# Side-chain replacements in a minibinder against an archaeal eL8/eL30-family protein

The target was a ribosomal protein eL8/eL30/eS12/Gadd45 domain-containing protein from the TACK group of archaea, and the sequence used may cover only one domain of it. The binder was a helical miniprotein of 93 residues. Nothing here was measured: all structures and effects on binding were computational predictions.

Target sequence: MYIWRWVNITDIKKIESNLPIIYKTGKVLIGFNNVKWALSNEQDKIKAILLARNIPEEHEEEIMKLVKSINREIPVIKLTKTNIEIGDLCGRPHSISTLVIYDIGSAPISEDIFYG

Starting design: DSELEKEADRVINEANEVLDRYKALLNSGNPSKKELEKLKREIEREMKVVEKMIKKVEKYDELDMKLYAETLREIYGDFEKMVKILDKLIAQQ

The site lay mostly along the target's N-terminus, where a loop running from Met1 through Ile3, Arg5, Trp6 and Asn8 led into a helix bearing Ile9, Thr10 and Lys13. The target's Arg53, Glu73 and Thr80 contributed from other loops. The binder faced this surface with helices 1 and 3. Each variant was built from and compared with the best design up to that point, called the parent.

## N16S

Computationally, the binder carrying N16S bound far less favorably than the parent. The binder's Asn16, in helix 1, had rested against the target's Arg5 and hydrogen-bonded to the backbone of Trp6. The serine variant could not be placed reliably on the target. Serine is also polar, but may have been too short to reach that backbone.

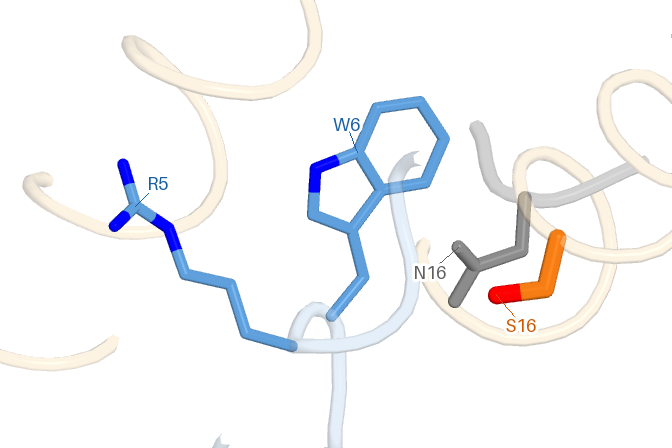
N16S beside the target's Arg5 and Trp6, with the old side chain gray, the new one orange and target residues blue, as in the other close-ups. Throughout, dashed lines are the polar contacts of just the one model drawn; a bond that most other predictions lack is treated as absent in the text.

## N16Q

With N16Q, binding was predicted to be much poorer. Glutamine retained the amide of the binder's Asn16 but added a methylene, and the complex again became uncertain. Together with the serine result, this suggested that the hydrogen bond to the target's Trp6 backbone needed an amide at a particular distance.

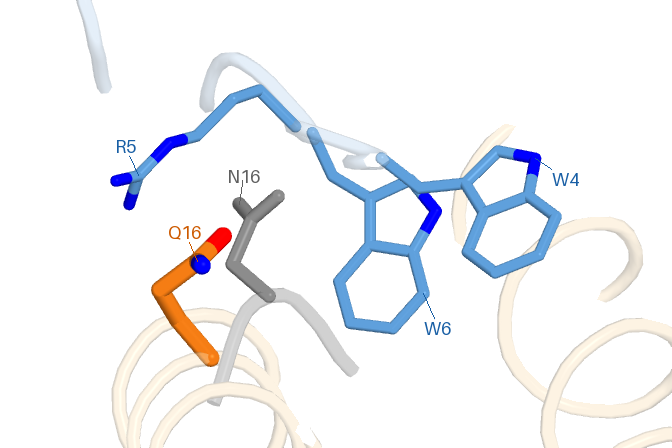
N16Q near the target's Trp4, Arg5 and Trp6.

## E5A and Y68W

The combination of E5A and Y68W was likely a setback for predicted binding. The binder's Glu5, in helix 1, had only grazed the target's Lys13, whereas Tyr68, in helix 3, lay against Ile9 and hydrogen-bonded to Thr10. No dependable arrangement emerged for the variant. Tryptophan's larger ring and missing hydroxyl offered a plausible explanation, but the loss of the glutamate could also have mattered.

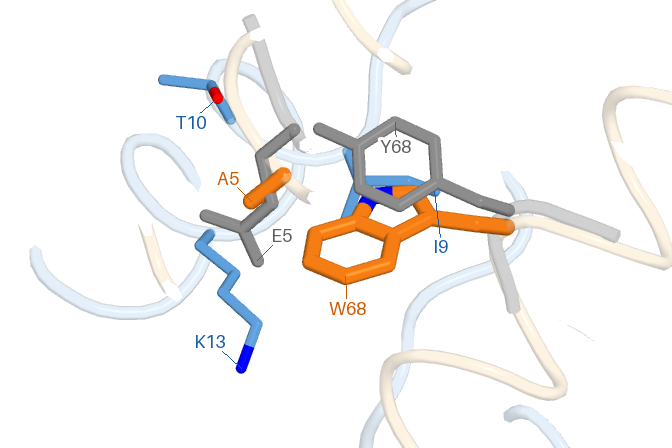
Y68W and E5A with the target's Ile9, Thr10 and Lys13.

## N16I and D78L

The N16I and D78L mutant looked like a large step backward in the modelling. The binder's Asn16 had hydrogen-bonded to the backbone of the target's Trp6, and Asp78, in helix 3, had both touched and hydrogen-bonded to the same residue. Neither new side chain could form such bonds, and the binder's position became unclear. Greater hydrophobicity around the tryptophan apparently did not make up for the lost polar partners.

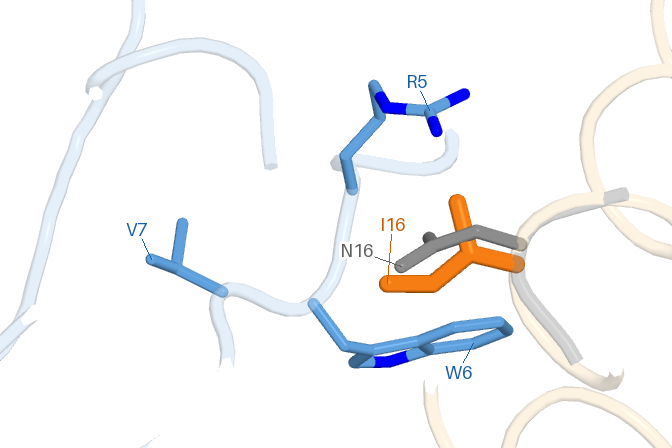
N16I with the target's Arg5, Trp6 and Val7, the variant laid onto the parent's pose.

## L19V and Y68H

The binder carrying L19V and Y68H was computed to bind less well than the parent. Its Leu19, in helix 1, had nestled against the target's Ile3 and Trp6, while Tyr68 covered Ile9 and bonded to Thr10. Both replacements shortened the side chain and might have left gaps, but the complex was too uncertain to show this.

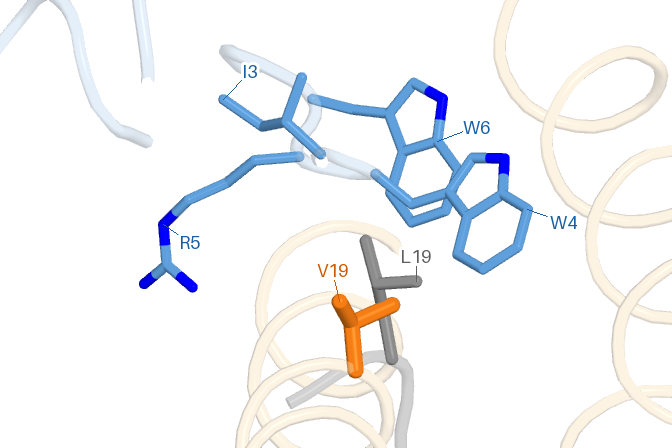
L19V near the target's Ile3, Trp4, Arg5 and Trp6.

## L67A and E70L

Making L67A and E70L was expected to weaken binding. In helix 3, the binder's Leu67 had contacted the target's Ile9, Arg53 and Thr80, and Glu70 had formed a salt bridge with Arg53. The variant had no trustworthy placement. It gave up nonpolar surface and a complementary charge in the same patch, so either loss could have been responsible.

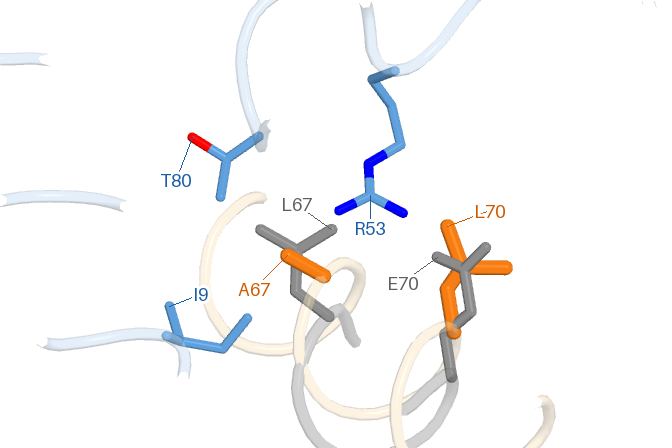
L67A and E70L with the target's Ile9, Arg53 and Thr80.

## E70Q

E70Q was predicted to be a major setback. Glutamine kept roughly the shape of the binder's Glu70 but removed the charge that paired with the target's Arg53, and no reliable complex was obtained. This pointed to the salt bridge as important, although the contacts did not explain why the cost exceeded that of L67A with E70L.

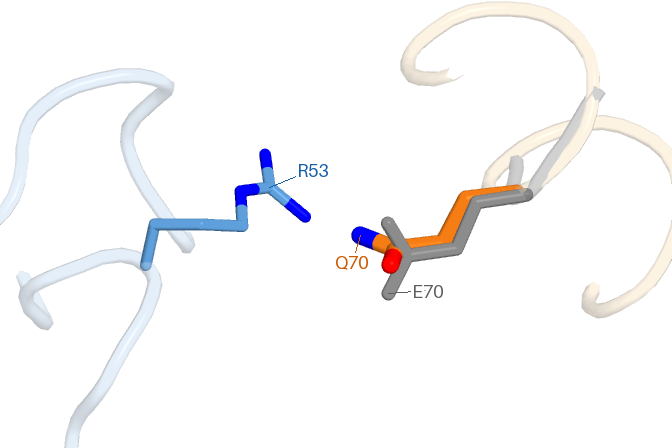
E70Q beside the target's Arg53, the variant laid onto the parent's pose.

## N16V and Y68I

In the prediction, the N16V and Y68I mutant looked like a wash. The binder's Asn16 and Tyr68 had hydrogen-bonded to the target's Trp6 backbone and Thr10, respectively. The variant sat on the target differently, with neither Val16 nor Ile68 in sustained contact. The tie therefore did not show that these branched nonpolar residues could serve in the original interface, and the parent was kept.

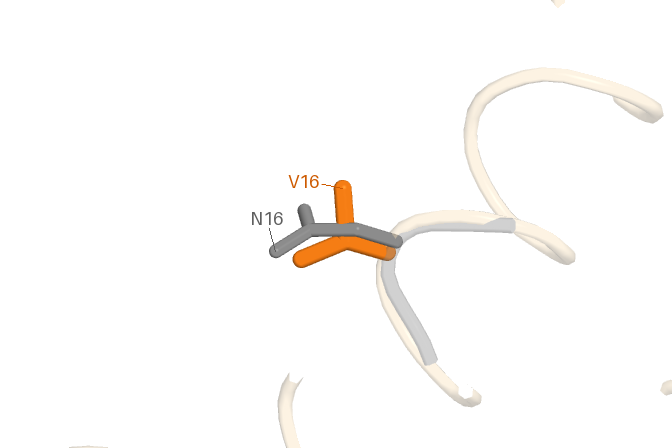
N16V with the parent laid onto the new pose, where no target residue is close enough to be drawn.

## Y68L

Computationally, the binder carrying Y68L compared unfavorably with the parent, and its location on the target was unresolved. Leucine could in principle have supplied nonpolar contact with the target's Ile9, but it lacked the ring of the binder's Tyr68 and the hydroxyl for bonding to Thr10. Hydrophobicity alone seemed insufficient in the original pose.

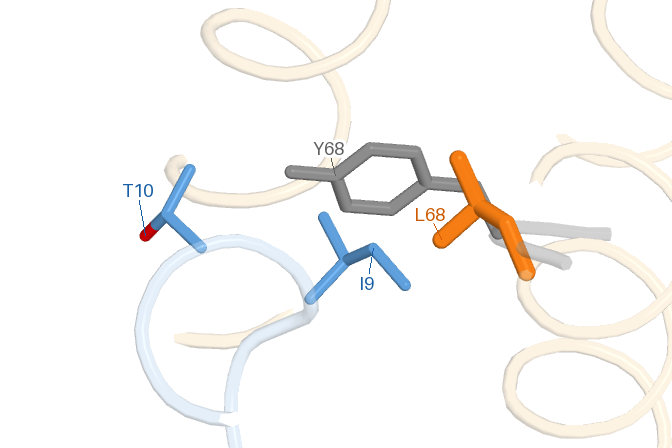
Y68L beside the target's Ile9 and Thr10.

## A15L

With A15L, predicted binding was poorer. The binder's Ala15, in helix 1, had sat directly against the target's Trp6, and the leucine variant gave no well-defined complex. Where a methyl group already reaches its partner, a larger side chain may have nowhere to go, so crowding of the tryptophan was a likely cause.

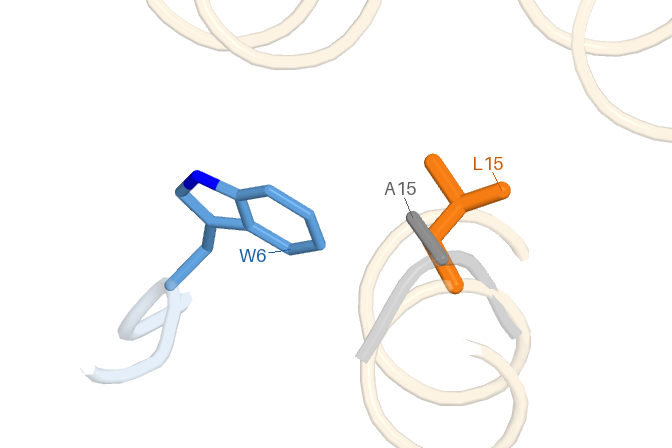
A15L next to the target's Trp6.

## K23E and E70A

K23E with E70A was likely a setback, according to the modelling. The binder's Lys23, in helix 1, had hydrogen-bonded to the backbone of the target's Ile3 and formed a salt bridge with Glu73, while Glu70 paired with Arg53. The variant's placement was uncertain. The replacements removed the charges needed for those bridges and could have introduced repulsion from Glu73. Even so, the computed penalty was smaller than for E70Q alone, which the contacts left unexplained.

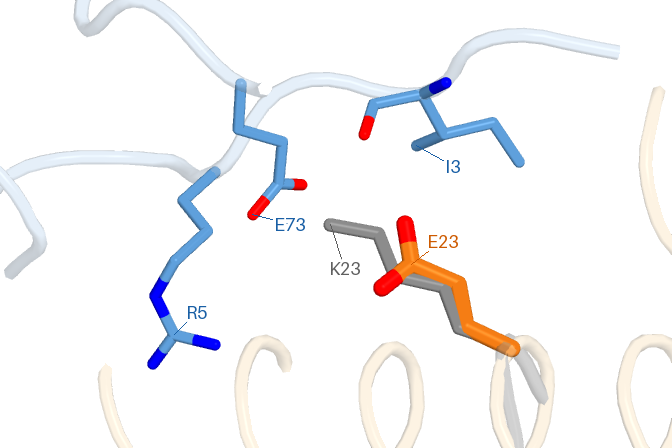
K23E with the target's Ile3, Arg5 and Glu73, the variant laid onto the parent's pose.

## I12L and D64E

The I12L and D64E mutant looked like a step backward in computed binding. The binder's Ile12, in helix 1, had touched the target's Trp6 and Asn8, and Asp64, in helix 3, had formed a salt bridge with Lys13. Both replacements preserved chemical character, yet no convincing complex resulted. Branching at position 12 or reach at position 64 may have mattered.

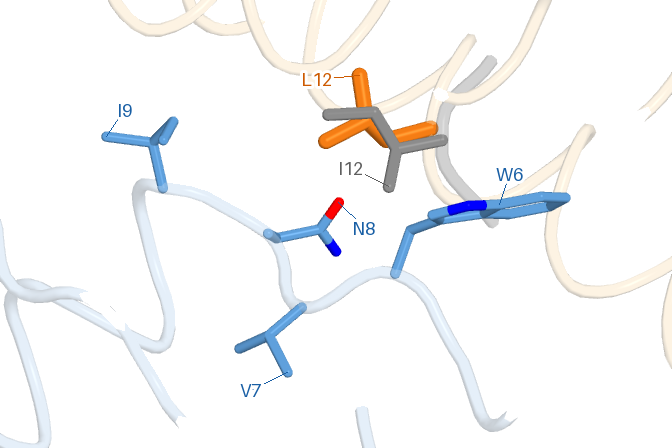
I12L near the target's Trp6, Val7, Asn8 and Ile9.

## A15L and E74G

The binder carrying A15L and E74G was predicted to bind far worse than the parent, and it could not be positioned with any certainty. Leucine again displaced the small Ala15 that met the target's Trp6. The binder's Glu74 had made no lasting target contact, yet this pair fared worse than A15L alone. Glycine tends to destabilize helices and may have loosened helix 3.

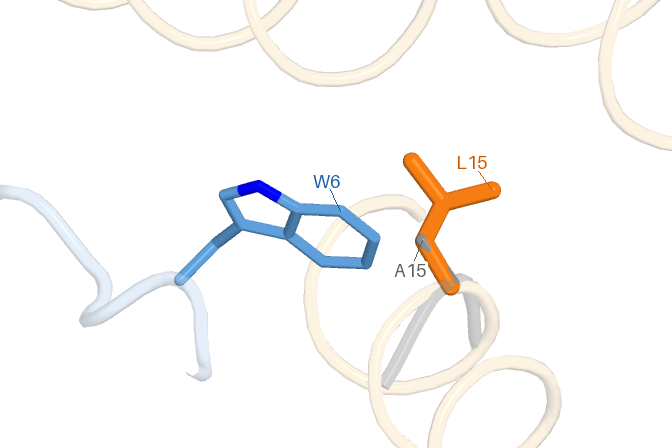
A15L beside the target's Trp6, the variant laid onto the parent's pose.

## A15S and L19M

With A15S and L19M together, binding was expected to be much poorer. The binder's Ala15 and Leu19, a helical turn apart, had both touched the target's Trp6, and Leu19 also met Ile3. The variant's arrangement remained unresolved. Serine added polarity and methionine added flexibility, either of which could have spoiled a close nonpolar fit.

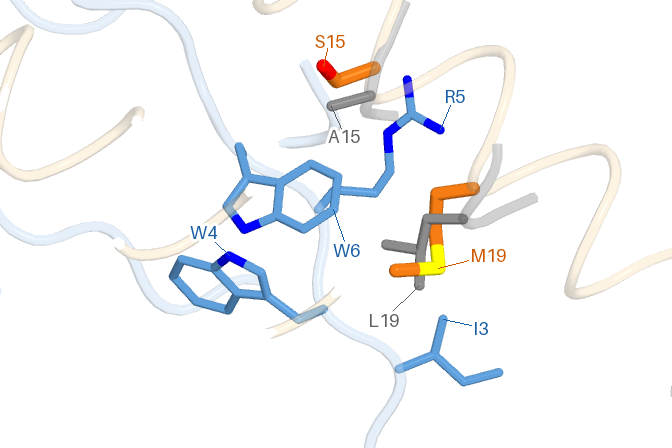
L19M and A15S with the target's Ile3, Trp4, Arg5 and Trp6.

## D9N

D9N was predicted to be a large improvement. Like the aspartate before it, the binder's Asn9, in helix 1, lay against the target's Asn8 and hydrogen-bonded to Thr10. Elsewhere, the binder's Asn13 lost its hydrogen bond to Asn8, so the contacts did not account for the gain. One possibility was that a neutral amide cost less to shield from water than a carboxylate with no salt-bridge partner. D9N was carried forward as the new parent.

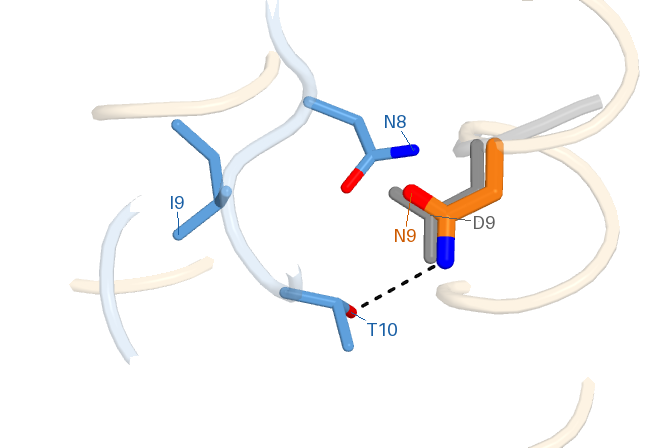
D9N with the target's Asn8, Ile9 and Thr10.

## L19F and M82Q

The L19F and M82Q mutant looked like a long step backward from the new parent in the predictions. The binder's Leu19 had contacted the target's Ile3, Arg5 and Trp6, whereas Phe19 met Trp4 and Trp6. In helix 3, Gln82 gave up the contact that Met82 had made with Ile3.

The binder's Thr71 gained contact with the target's Trp6, but Ala15 lost it. The binder's Asp78 also left Ile3, and Lys23 no longer bonded to that residue's backbone. The pair appeared to have dismantled the grip on Ile3.

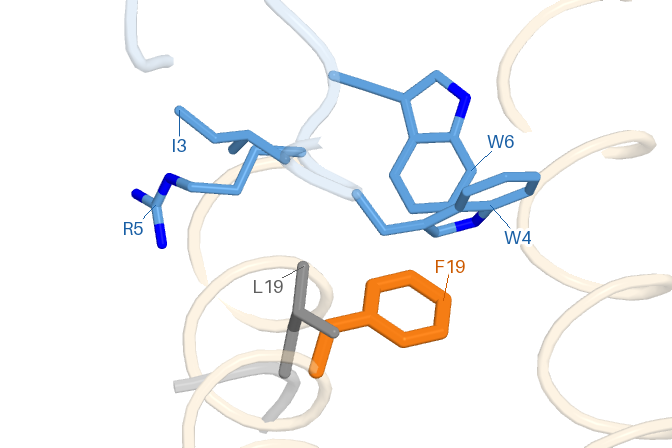
L19F among the target's Ile3, Trp4, Arg5 and Trp6.

## N9Y and L19R

Computationally, the binder carrying N9Y and L19R bound far less favorably than the parent. Its Tyr9 touched the target's Asn8 and Thr10 but lacked the hydrogen bond that Asn9 had made to Thr10. Arg19 kept the leucine's contacts, reached Trp4, bonded to the Ile3 backbone and formed a salt bridge with Glu73, but it also came close to the like-charged Arg5.

Elsewhere, the binder's Tyr22 gained contact with the target's Ile3 and Tyr68 bonded to Asn8, while Lys23 and Asp78 lost their interactions with Ile3. Repulsion, burial of charge and the lost hydrogen bonds may have outweighed the new contacts.

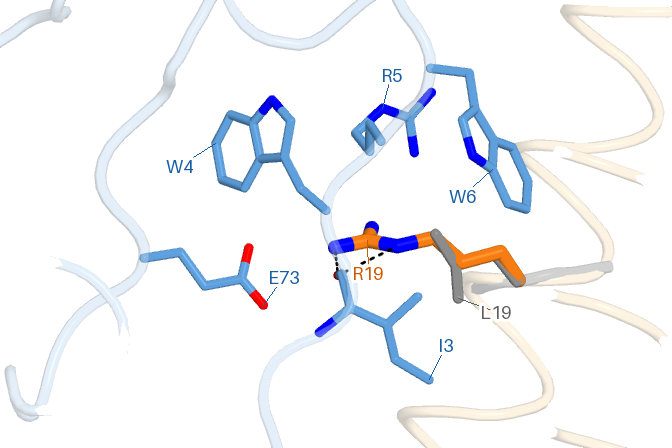
L19R with the target's Ile3, Trp4, Arg5, Trp6 and Glu73.

## Y22F and T71L

With Y22F and T71L, binding was predicted to be much better. In helix 1, the binder's Tyr22 had made no consistent target contact, whereas Phe22 settled against Met1. In helix 3, Thr71 had only brushed the target's Trp6, Val7 and Ile9, whereas Leu71 made firm contact with Trp6. Each replacement removed a hydroxyl and brought nonpolar surface to a nonpolar partner, and leucine also suits a helix better than threonine. Their separate contributions were unknown, and both joined D9N in the parent.

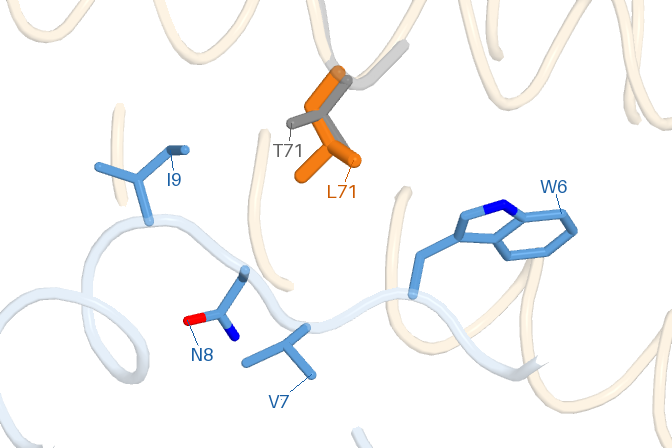
T71L with the target's Trp6, Val7, Asn8 and Ile9.

## D20Q and E74W

D20Q with E74W was likely a major setback in computed binding. The binder's Asp20, in helix 1, had formed a salt bridge with the target's Arg5, which Gln20 merely grazed. Glu74 had skimmed the target's Trp6, and Trp74 made only slight contact with the target's Lys78. The binder's Asn16 gained contact with Trp6, but Leu19 left Arg5 and Lys23 lost its bond to the Ile3 backbone. The lost salt bridge was a plausible cause, though the tryptophan could have contributed.

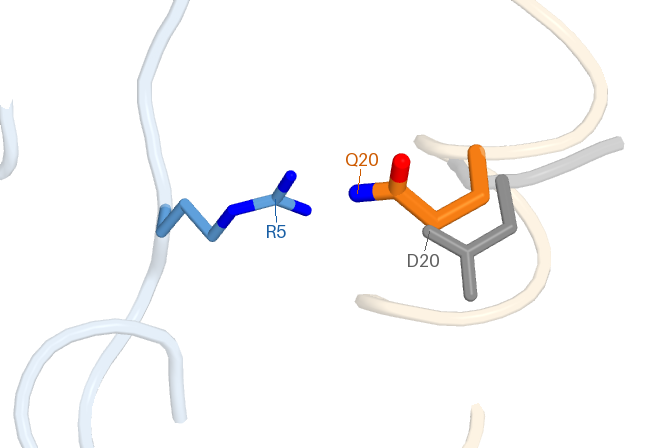
D20Q beside the target's Arg5.

## The resulting design

The best design overall carried D9N, Y22F and T71L. It was predicted to bind far better than the starting design, and its interface was modelled with confidence.

Final design: DSELEKEANRVINEANEVLDRFKALLNSGNPSKKELEKLKREIEREMKVVEKMIKKVEKYDELDMKLYAELLREIYGDFEKMVKILDKLIAQQ

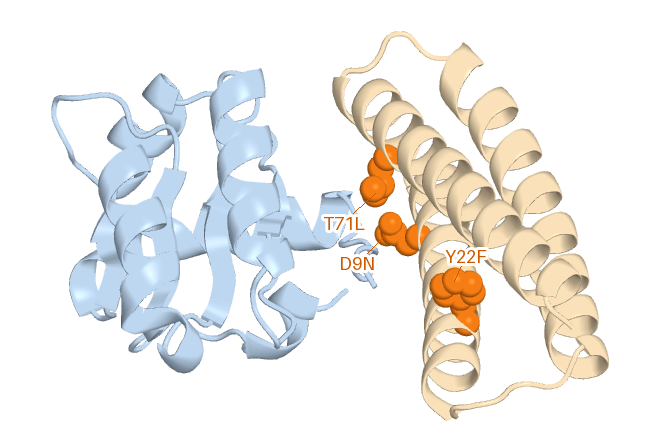
The whole final complex, with the target pale blue, the binder pale orange and the side chains that differ from the start as orange spheres.

## What the predictions favored against this target

The predictions favored a close, largely nonpolar enclosure for the target's Trp6, formed by the binder's small Ala15 with Leu19, Leu71, Ile75 and Phe79, and edged by a hydrogen bond from Asp78. The binder's Leu19 and Met82 covered the target's Ile3, Phe22 and Ile85 covered Met1, and Leu67 and Tyr68 covered Ile9.

Polar positions appeared to need particular side chains: asparagine at binder position 16 for the target's Trp6 backbone, and neutral asparagine at 9 and tyrosine at 68 for Thr10. Complementary charges paired the binder's Asp20, Lys23, Asp64 and Glu70 with the target's Arg5, Glu73, Lys13 and Arg53, respectively. Only the Glu70 charge was tested on its own.

The predictions argued against enlarging Ala15, changing the length of Asn16, neutralizing Glu70 or putting glycine at position 74. Every variant that replaced Leu19 also fared worse, though each carried a second change. The favored design preserved the backbone hydrogen bonds and salt bridges, shed an unpaired charge, and added nonpolar contact at positions that had made little or none.